Variants of a minibinder against an arsenical resistance operon repressor

The starting design was a helical minibinder of 90 residues, modelled against an arsenical resistance operon repressor from Actinomycetes. Its first, fourth and fifth helices gathered around one helix of the target, while the third and fifth reached a neighbouring loop and strand.

Target sequence: MSAIAREQSTEGTQAMASGQECCSLSAGPLSSADAERSASMFKALGDPMRLRLLSHVAAQGCESVCACDLTEPLGISQPTVSHHMKRLVEAGLIVREQRGRWAHYSVVPEAFARLRQVLDLR

Starting binder sequence: SEAEFDRAYENFLNMIESDPDYKAIKAAFKGLSEDEFAEKVERVIERKFPRPFEALVRALMEVDPELTYKEAEEIVLEDVFQVLMRRAKQ

Structure prediction before any mutation:
């Protein structure tokens, strides 16, 4: 007796009518480990100041940003910037590089690709 | 709160900037490397403002309770150096 008679829809997303498209998660269900990793990144982003800080860093494209340049646009002190950036670094969303006495930050593109994949409905 | 910490941080910078030993360091700024400037500023903090500095470090730990004292100390100290250095450059 073969177990190959198991039937399932293999079509993924299927349009039935223009207003009735079905979406599915392209990567399938998350493993426990992947969910924990993604959740830590989302938790780090779940703060309005950290989102604003991240957006300023990301606006520089591939260039890094010194923490000292983030204080005035956001109206916060440099140590307040620094502790938020530490949370983003710990989550793997940005990297910190010491250049002489100046800490510089840049985005981790692979981390953002991961977040997009987790939420990728098609 | 972050706003309370930010006010305390600015007050601490003002205390240093008003100090005659710091003013002498700032006046000599162009003849100092960045490391020499930081070392001289740290000595002023250690000798003249150790308790205000500790209070500031602990205030940051209240803003972010996951920081150890050493981590908060490193943040506050380095950011004091960087801000004073930028102000000395204009």
């Amino acid at each position: 007796m073969s177990a190959i008679a198991r039937e399932q829809s293999t079509e993924g997303t299927q349009a039935m009518a223009s207003g009735q498209e079905c979406c599915s998660l392209s990567a399938g269900p998350l493993s426990s480990a992947d969910a924990e990793r993604s959740a830590s990144m989302f938790k780090a982003l779940g703060d309005p100041m950290r989102l604003r800080l991240l957006s300023h860093v990301a606006a520089q494209g591939c260039e890094s940003v010194c923490a000292c340049d983030l204080t005035e646009p956001l109206g916060i002190s440099q140590p307040t910037v620094s502790h938020h950036m530490k949370r983003l670094v710990e989550a793997g969303l940005i990297v910190r590089e010491q250049r002489g006495r100046w800490a510089h930050y840049s985005v981790v593109p692979e981390a953002f690709a991961r977040l997009r994949q987790v939420l990728d409905l098609r | 709160s972050e706003a309370e910490f930010d006010r305390a941080y600015e007050n601490f910078l003002n205390m240093i900037e008003s100090d005659p030993d710091y003013k002498a360091i700032k006046a000599a700024f162009k003849g100092l490397s960045e490391d020499e400037f930081a070392e001289k500023v740290e000595r002023v903090i250690e000798r003249k403002f150790p308790r205000p500095f500790e209070a500031l470090v602990r205030a940051l730990m209240e803003v972010d309770p996951e920081l150890t004292y050493k981590e908060a100390e490193e943040i506050v100290l380095e950011d004091v150096f960087q801000v004073l250095m930028r102000r000395a450059k204009q």

The binder's D6 and D79 made hydrogen bonds along the target stretch from S77 to S82, and nonpolar side chains covered the target's P79 and H83. Acidic binder residues faced the target's K86, R87 and R101, and the end of the fifth helix lay against target W102. All structures and effects described here come from a predictive model, not from measurement, and real binding may differ. Each round mutated the working design, meaning the best variant up to that point, and was compared with it.

Round 1 combined F5L, D35W and A38Q. The binder's F5 had rested on target P79, while in the third helix D35 formed a salt bridge with target R101 and A38 grazed it. Predicted affinity decreased sharply. The leucine touched target P79 and T80 and the glutamine hydrogen-bonded to R101, but the tryptophan hardly reached that arginine. The loss of charge pairing, here and between binder E71 and target K86, may have contributed.

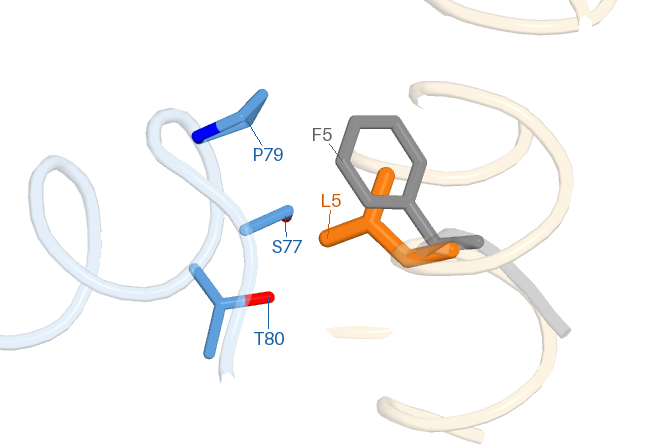
F5L beside target S77, P79 and T80, with the old side chain in gray, the new one in orange and target residues in blue. Here and below, any dashes link polar atoms that lie close in one sampled model; the description keeps to bonds found in a majority of the models.

Round 2 made the single mutation D79Q in the fifth helix, where the aspartate had hydrogen-bonded to target Q78 and S82 and lain against Q78 and P79. Computed binding went down steeply, and the binder could no longer be placed reliably. The site probably depended on the short reach or the charge of aspartate.

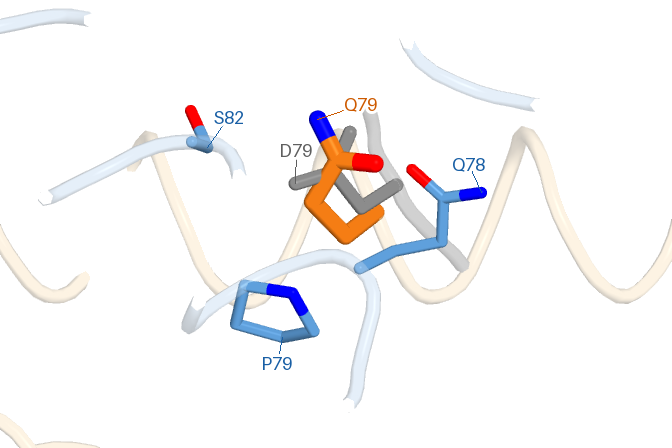
D79Q with target Q78, P79 and S82.

In round 3, E34I and V83L replaced residues that touched target R101 and Q78, respectively. This variant was expected to be a much weaker binder. Isoleucine still met R101, but leucine found no lasting partner, and binder R86 lost its salt bridge to target D69. Leucine may have fitted poorly where the smaller valine had sat, although neither mutation was tested alone.

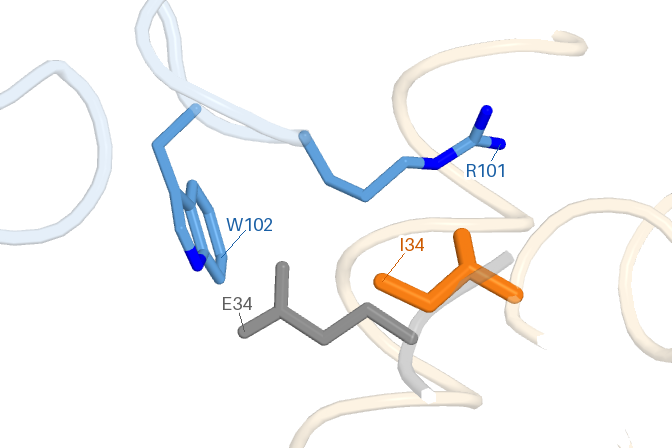
E34I near target R101 and W102.

Round 4 introduced A59G at a fourth-helix position that had no consistent contact with the target. Predicted affinity increased, and the mutation entered the working design. Glycine made no consistent contact either, so the contacts did not explain the gain. A small adjustment in helix packing was one possibility.

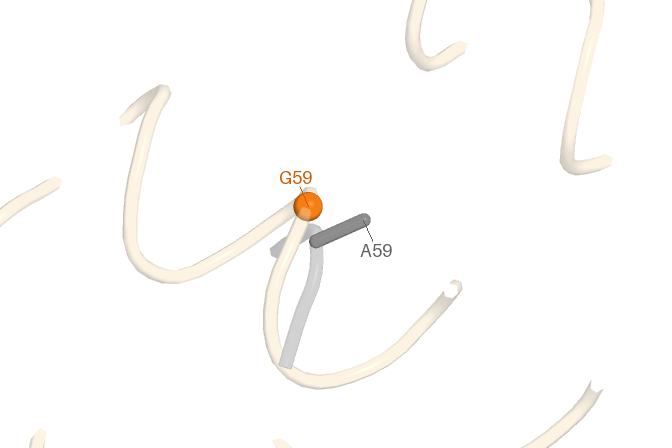
A59G, with no target residue close enough to be drawn.

Round 5 paired I75M with M85E in the fifth helix. The isoleucine had covered target P79 and H83, and the methionine had leaned on target W102. Computed binding went down. Binder M75 touched target S82 and H83, while E85 formed a salt bridge with target R101. That pairing apparently could not offset the reduced nonpolar cover, the lost hydrogen bonds to target Q78 and the broken bridge from binder E71 to target K86.

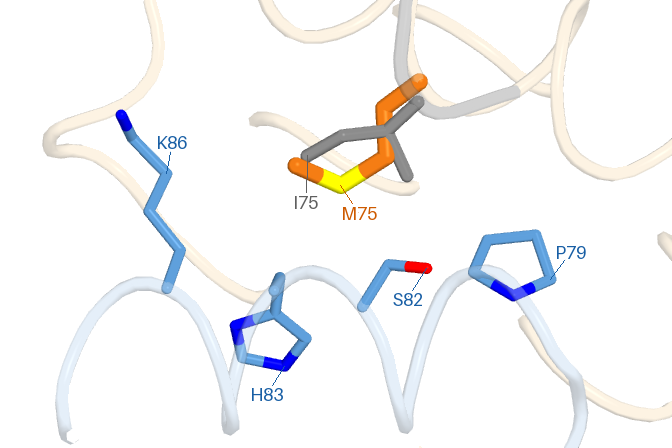
I75M among target P79, S82, H83 and K86.

Round 6 tested E2H in the first helix, where glutamate had touched target T80 and hydrogen-bonded to target H84. Predicted affinity was far lower. Histidine kept these interactions and even added a hydrogen bond to target H83, although the distant bridge between binder R86 and target D69 disappeared. The local contacts gave no clear explanation, but the negative charge may have mattered on this rather basic surface.

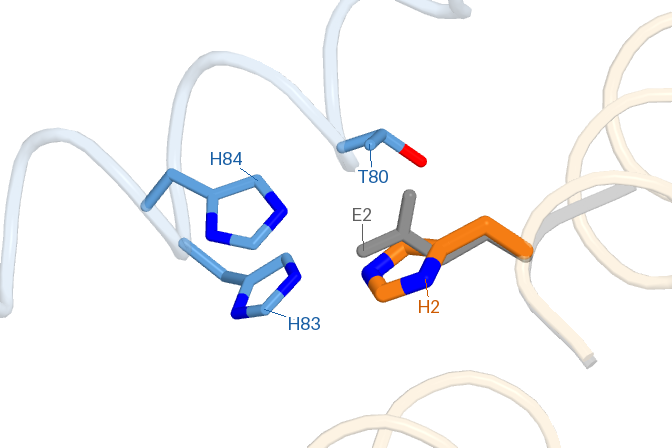
E2H with target T80, H83 and H84.

The mutations of round 7, L60T and V63L, altered fourth-helix residues that both sat against target H83. The result was expected to bind much more weakly, and no dependable arrangement of the complex emerged. A polar threonine beside a bulkier leucine plausibly spoiled the close nonpolar fit around the histidine ring.

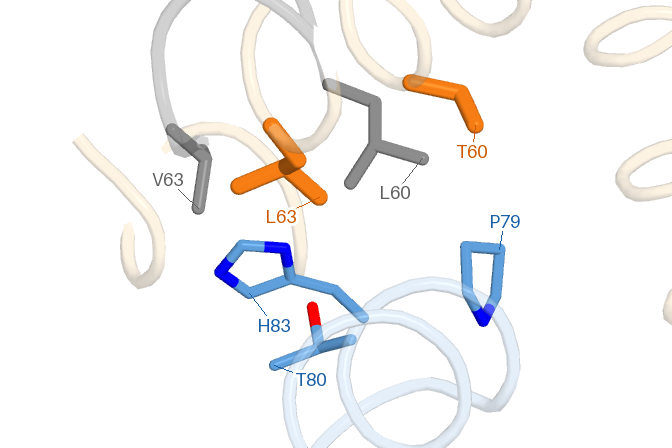
V63L and L60T facing target P79, T80 and H83.

Round 8 brought together Y9R and L60D. The tyrosine had lain across target S77 and P79, and the leucine against target H83. There was a large decrease in predicted affinity, with the binder's position left uncertain. Both mutations put charges where uncharged side chains had packed, and the cost of stripping water from them was a likely cause.

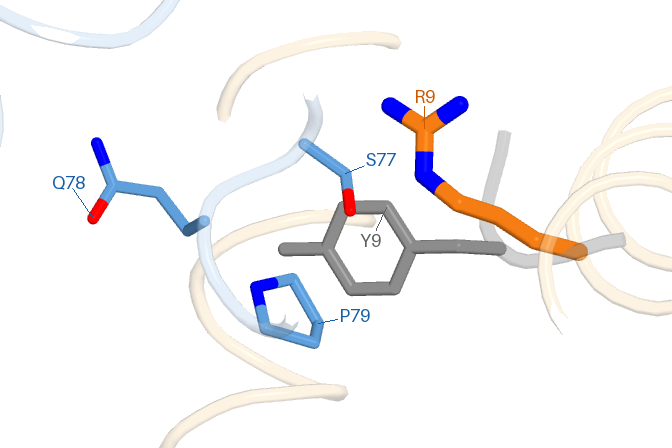
Y9R beside target S77, Q78 and P79.

In round 9, E34K reversed a charge next to target R101, and L67I changed a loop residue that touched target K86. Computed binding went far down. The lysine stayed against R101, but the isoleucine lost hold of K86. Salt bridges from binder E71 to target K86 and from binder E78 to target R101 also vanished, as did the contact of binder V63 with target H83. Charge repulsion and a reshaped loop could each have played a part.

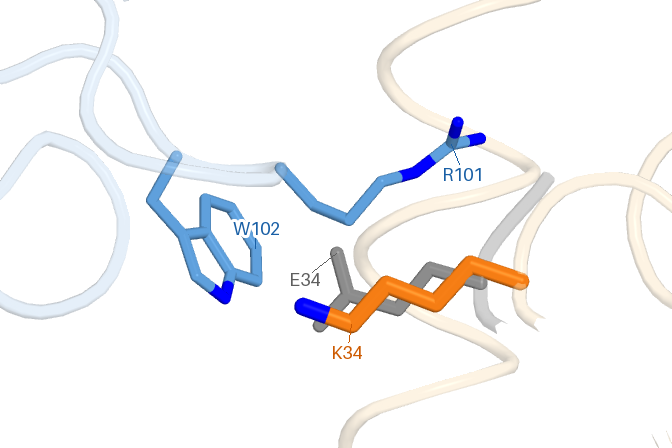
E34K near target R101 and W102.

Round 10 used E2F to replace the glutamate that contacted target T80 and H84. Predicted affinity decreased greatly. The ring lay against target T80, H83 and H84 but could not form the hydrogen bond, and binder L60, V63 and I75 all lost contact with H83. Taken with E2H, this suggested that the position suited a flexible acid better than a ring.

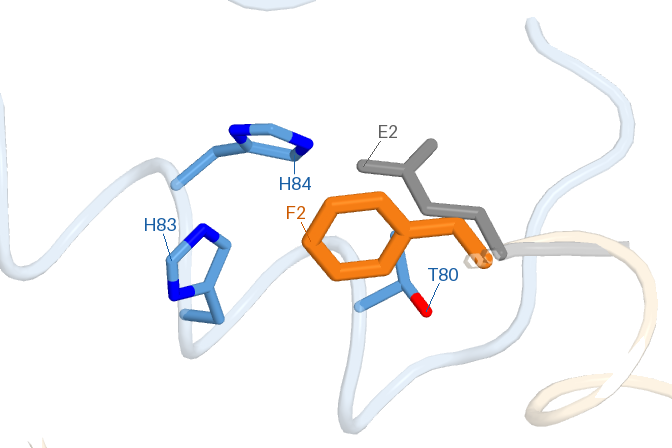
E2F with target T80, H83 and H84.

Round 11 made A38E, lengthening a side chain that had only brushed target R101. The variant was expected to be a weaker binder. Both E38 and E34 of the binder now formed salt bridges with R101, but its D79 and Q82 stopped hydrogen-bonding to target Q78. The new pairing seemed to come at the expense of the adjacent polar network.

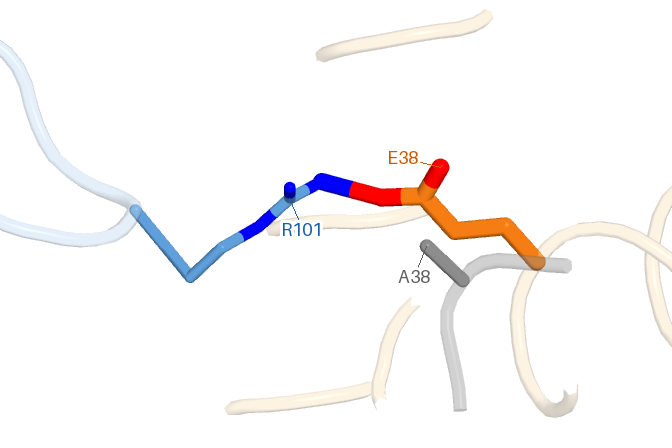
A38E and target R101.

Round 12 tested D6L. This first-helix aspartate had sat against target I76 and S77, with hydrogen bonds to the S77 backbone and to the side chains of S77 and T80. Predicted affinity was much lower, and the model settled on no trustworthy binding geometry. A leucine side chain cannot form hydrogen bonds, so the mutation probably removed an anchor.

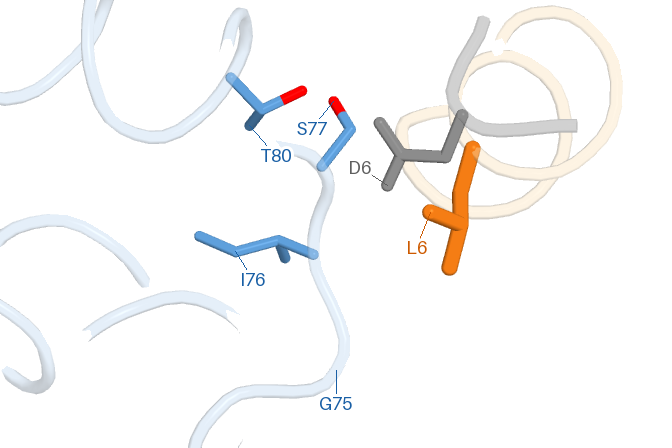
D6L beside target G75, I76, S77 and T80.

Round 13 combined Y9F, at the residue covering target S77 and P79, with M85F, at the one touching target W102. Computed binding went up, and both mutations joined A59G in the working design. Each phenylalanine kept its predecessor's partners. Binder E34 moved from target R101 to a hydrogen bond with W102, and binder F81 settled against R101. Shedding a hydroxyl near the proline or placing a ring against the tryptophan might have helped, but their effects could not be separated.

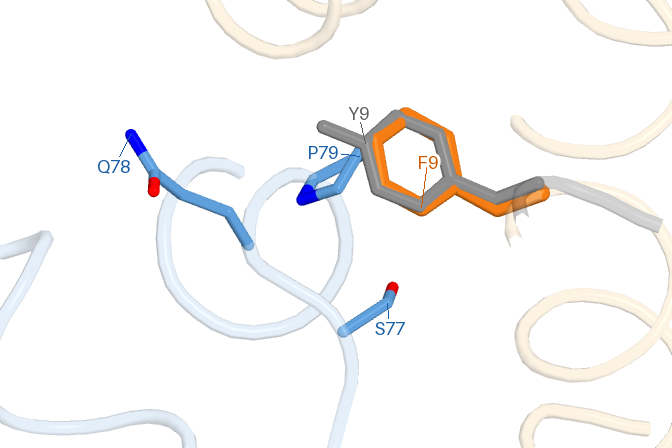
Y9F with target S77, Q78 and P79.

In round 14, E71D shortened the fifth-helix acid that paired with target K86. Predicted affinity was essentially unchanged, and the working design kept its glutamate. Aspartate preserved the salt bridge and lay against the lysine, which suggested that charge mattered more than length here.

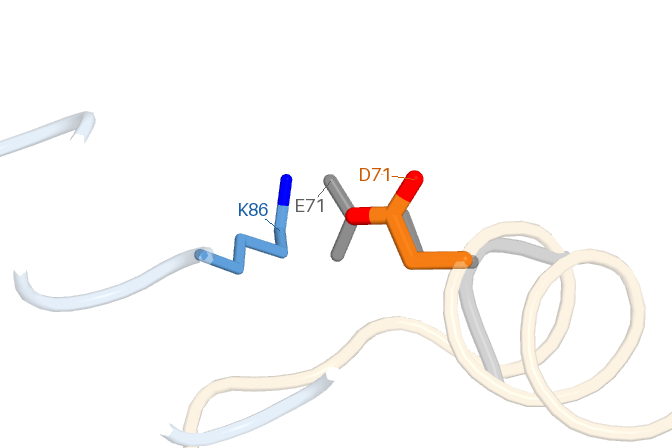
E71D and target K86.

Round 15 introduced F5I, E34D and L60V. On the target, the phenylalanine had touched P79, the glutamate W102, and the leucine both P79 and H83. Predicted affinity decreased. All three replacements were smaller and made only glancing contact, so insufficient reach was a reasonable explanation, though no single mutation could be blamed.

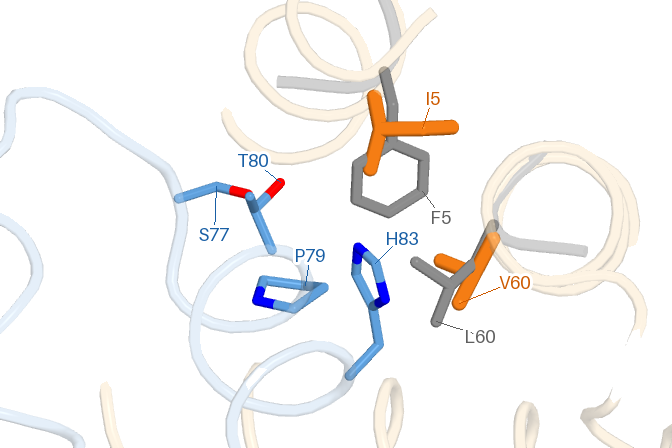
F5I and L60V near target S77, P79, T80 and H83.

Round 16 joined E2H to the loop mutations D64T and L67A. The glutamate had contacted target T80 and H84, the aspartate had hydrogen-bonded to target H83 and paired with R87, and the leucine had rested on target K86. Computed binding went down markedly, leaving no well-defined complex. E2H had already been unfavourable alone, so the cost of the loop changes remained unknown.

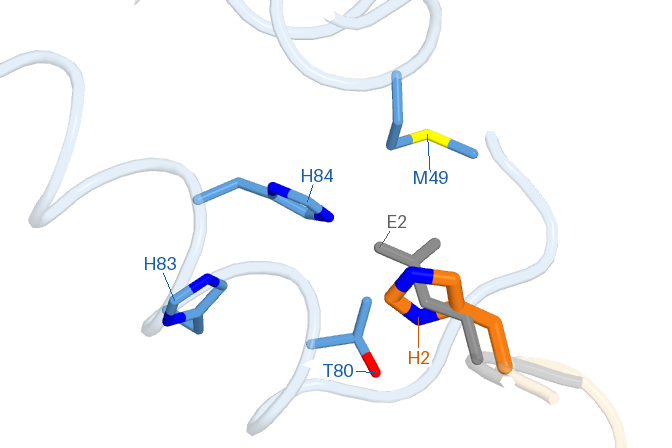
E2H with target M49, T80, H83 and H84.

In round 17, I75E placed an acid where isoleucine had covered target P79 and H83. Predicted affinity was lower. The glutamate hydrogen-bonded to target S82, but the nonpolar contacts were gone, and binder L60 also left H83. Binder D64 and E66 lost their bridges to target R87, with D64 turning to target K86. A charge in this patch appeared to disturb both the packing and the nearby loop.

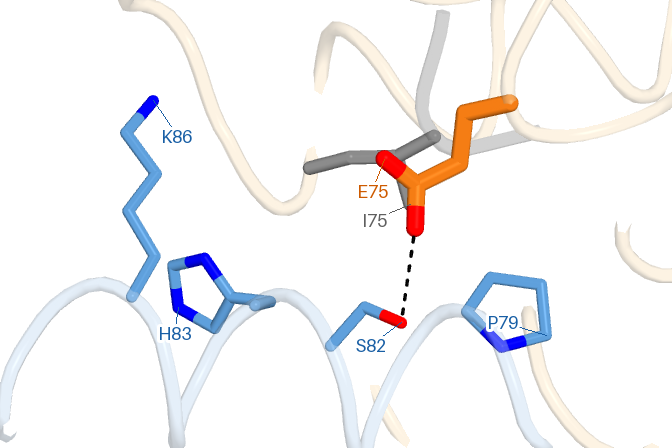
I75E among target P79, S82, H83 and K86.

Round 18 combined A38D, F81V and Q82N. The alanine had skimmed target R101 and the phenylalanine had pressed against it, while the glutamine had touched target W102 and hydrogen-bonded to Q78 and the R101 backbone. The variant was expected to be a stronger binder and became the working design. Binder D38 and E34 formed salt bridges with R101 in place of binder D35 and E78, and E34 gave up its bond to W102. The asparagine let go of Q78 but held both the backbone and the side chain of R101, which now met binder F85 and scarcely touched V81. The shorter residues at positions 81 and 82 may have let the arginine settle more favourably, but the gain belonged to the set as a whole.

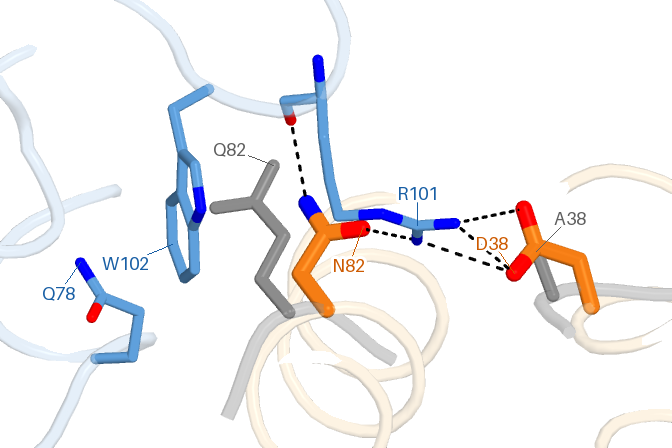
Q82N and A38D with target Q78, R101 and W102.

Round 19 tested E66D at a loop residue that formed a salt bridge with target R87. Computed binding stayed about level, and the mutation was not retained. The shorter acid hardly reached the arginine, implying that this bridge contributed little, perhaps because binder D64 also paired with R87.

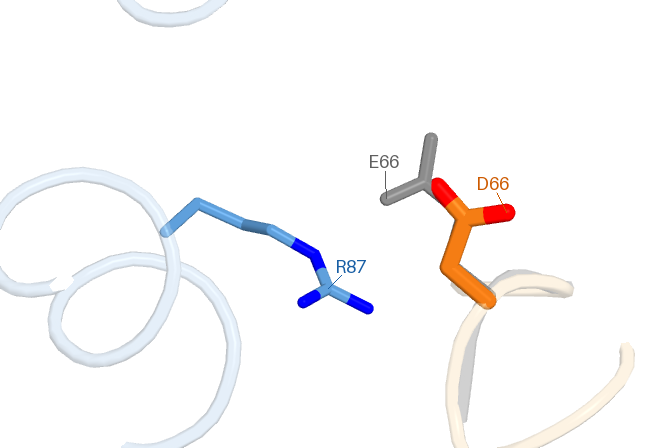
E66D and target R87.

The best design overall was that of round 18, carrying Y9F, A38D, A59G, F81V, Q82N and M85F. Its predicted affinity was far higher than that of the starting design, and its interface was modelled with confidence.

Final binder sequence: SEAEFDRAFENFLNMIESDPDYKAIKAAFKGLSEDEFDEKVERVIERKFPRPFEALVRGLMEVDPELTYKEAEEIVLEDVVNVLFRRAKQ

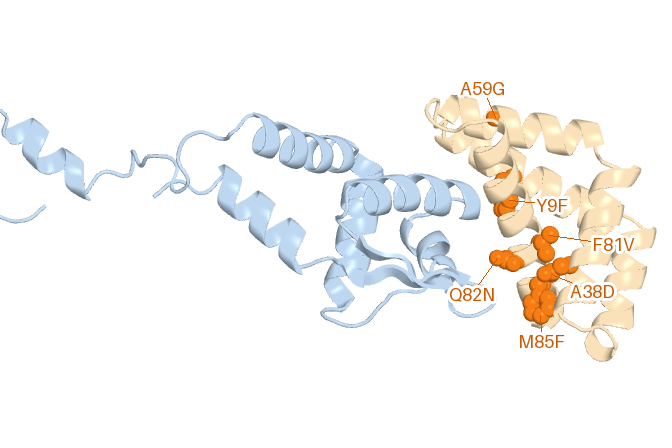
The final complex, with the target in pale blue, the binder in pale orange and side chains that differ from the start as orange spheres.

Overall, the predictions favoured a binder with aspartates at positions 6 and 79, hydrogen-bonded to target S77, T80 and S82, and a glutamate at position 2 beside target H84. Around target P79 and H83 they favoured closely fitted nonpolar side chains, supplied by binder F5, F9, L60, V63 and I75, although much of that evidence came from combined mutations. Target K86 and R87 were met by acids, with some freedom of length at binder positions 66 and 71. At target R101 and W102, the preferred combination was acids at binder positions 34 and 38, valine at 81, asparagine at 82 and phenylalanine at 85.

The predictions argued against replacing the anchoring aspartates, putting a ring at binder position 2, or bringing charged or smaller residues into the nonpolar patch. They also gave no automatic reward for an added salt bridge or hydrogen bond, since several variants gained one, lost contacts elsewhere and had lower predicted affinity.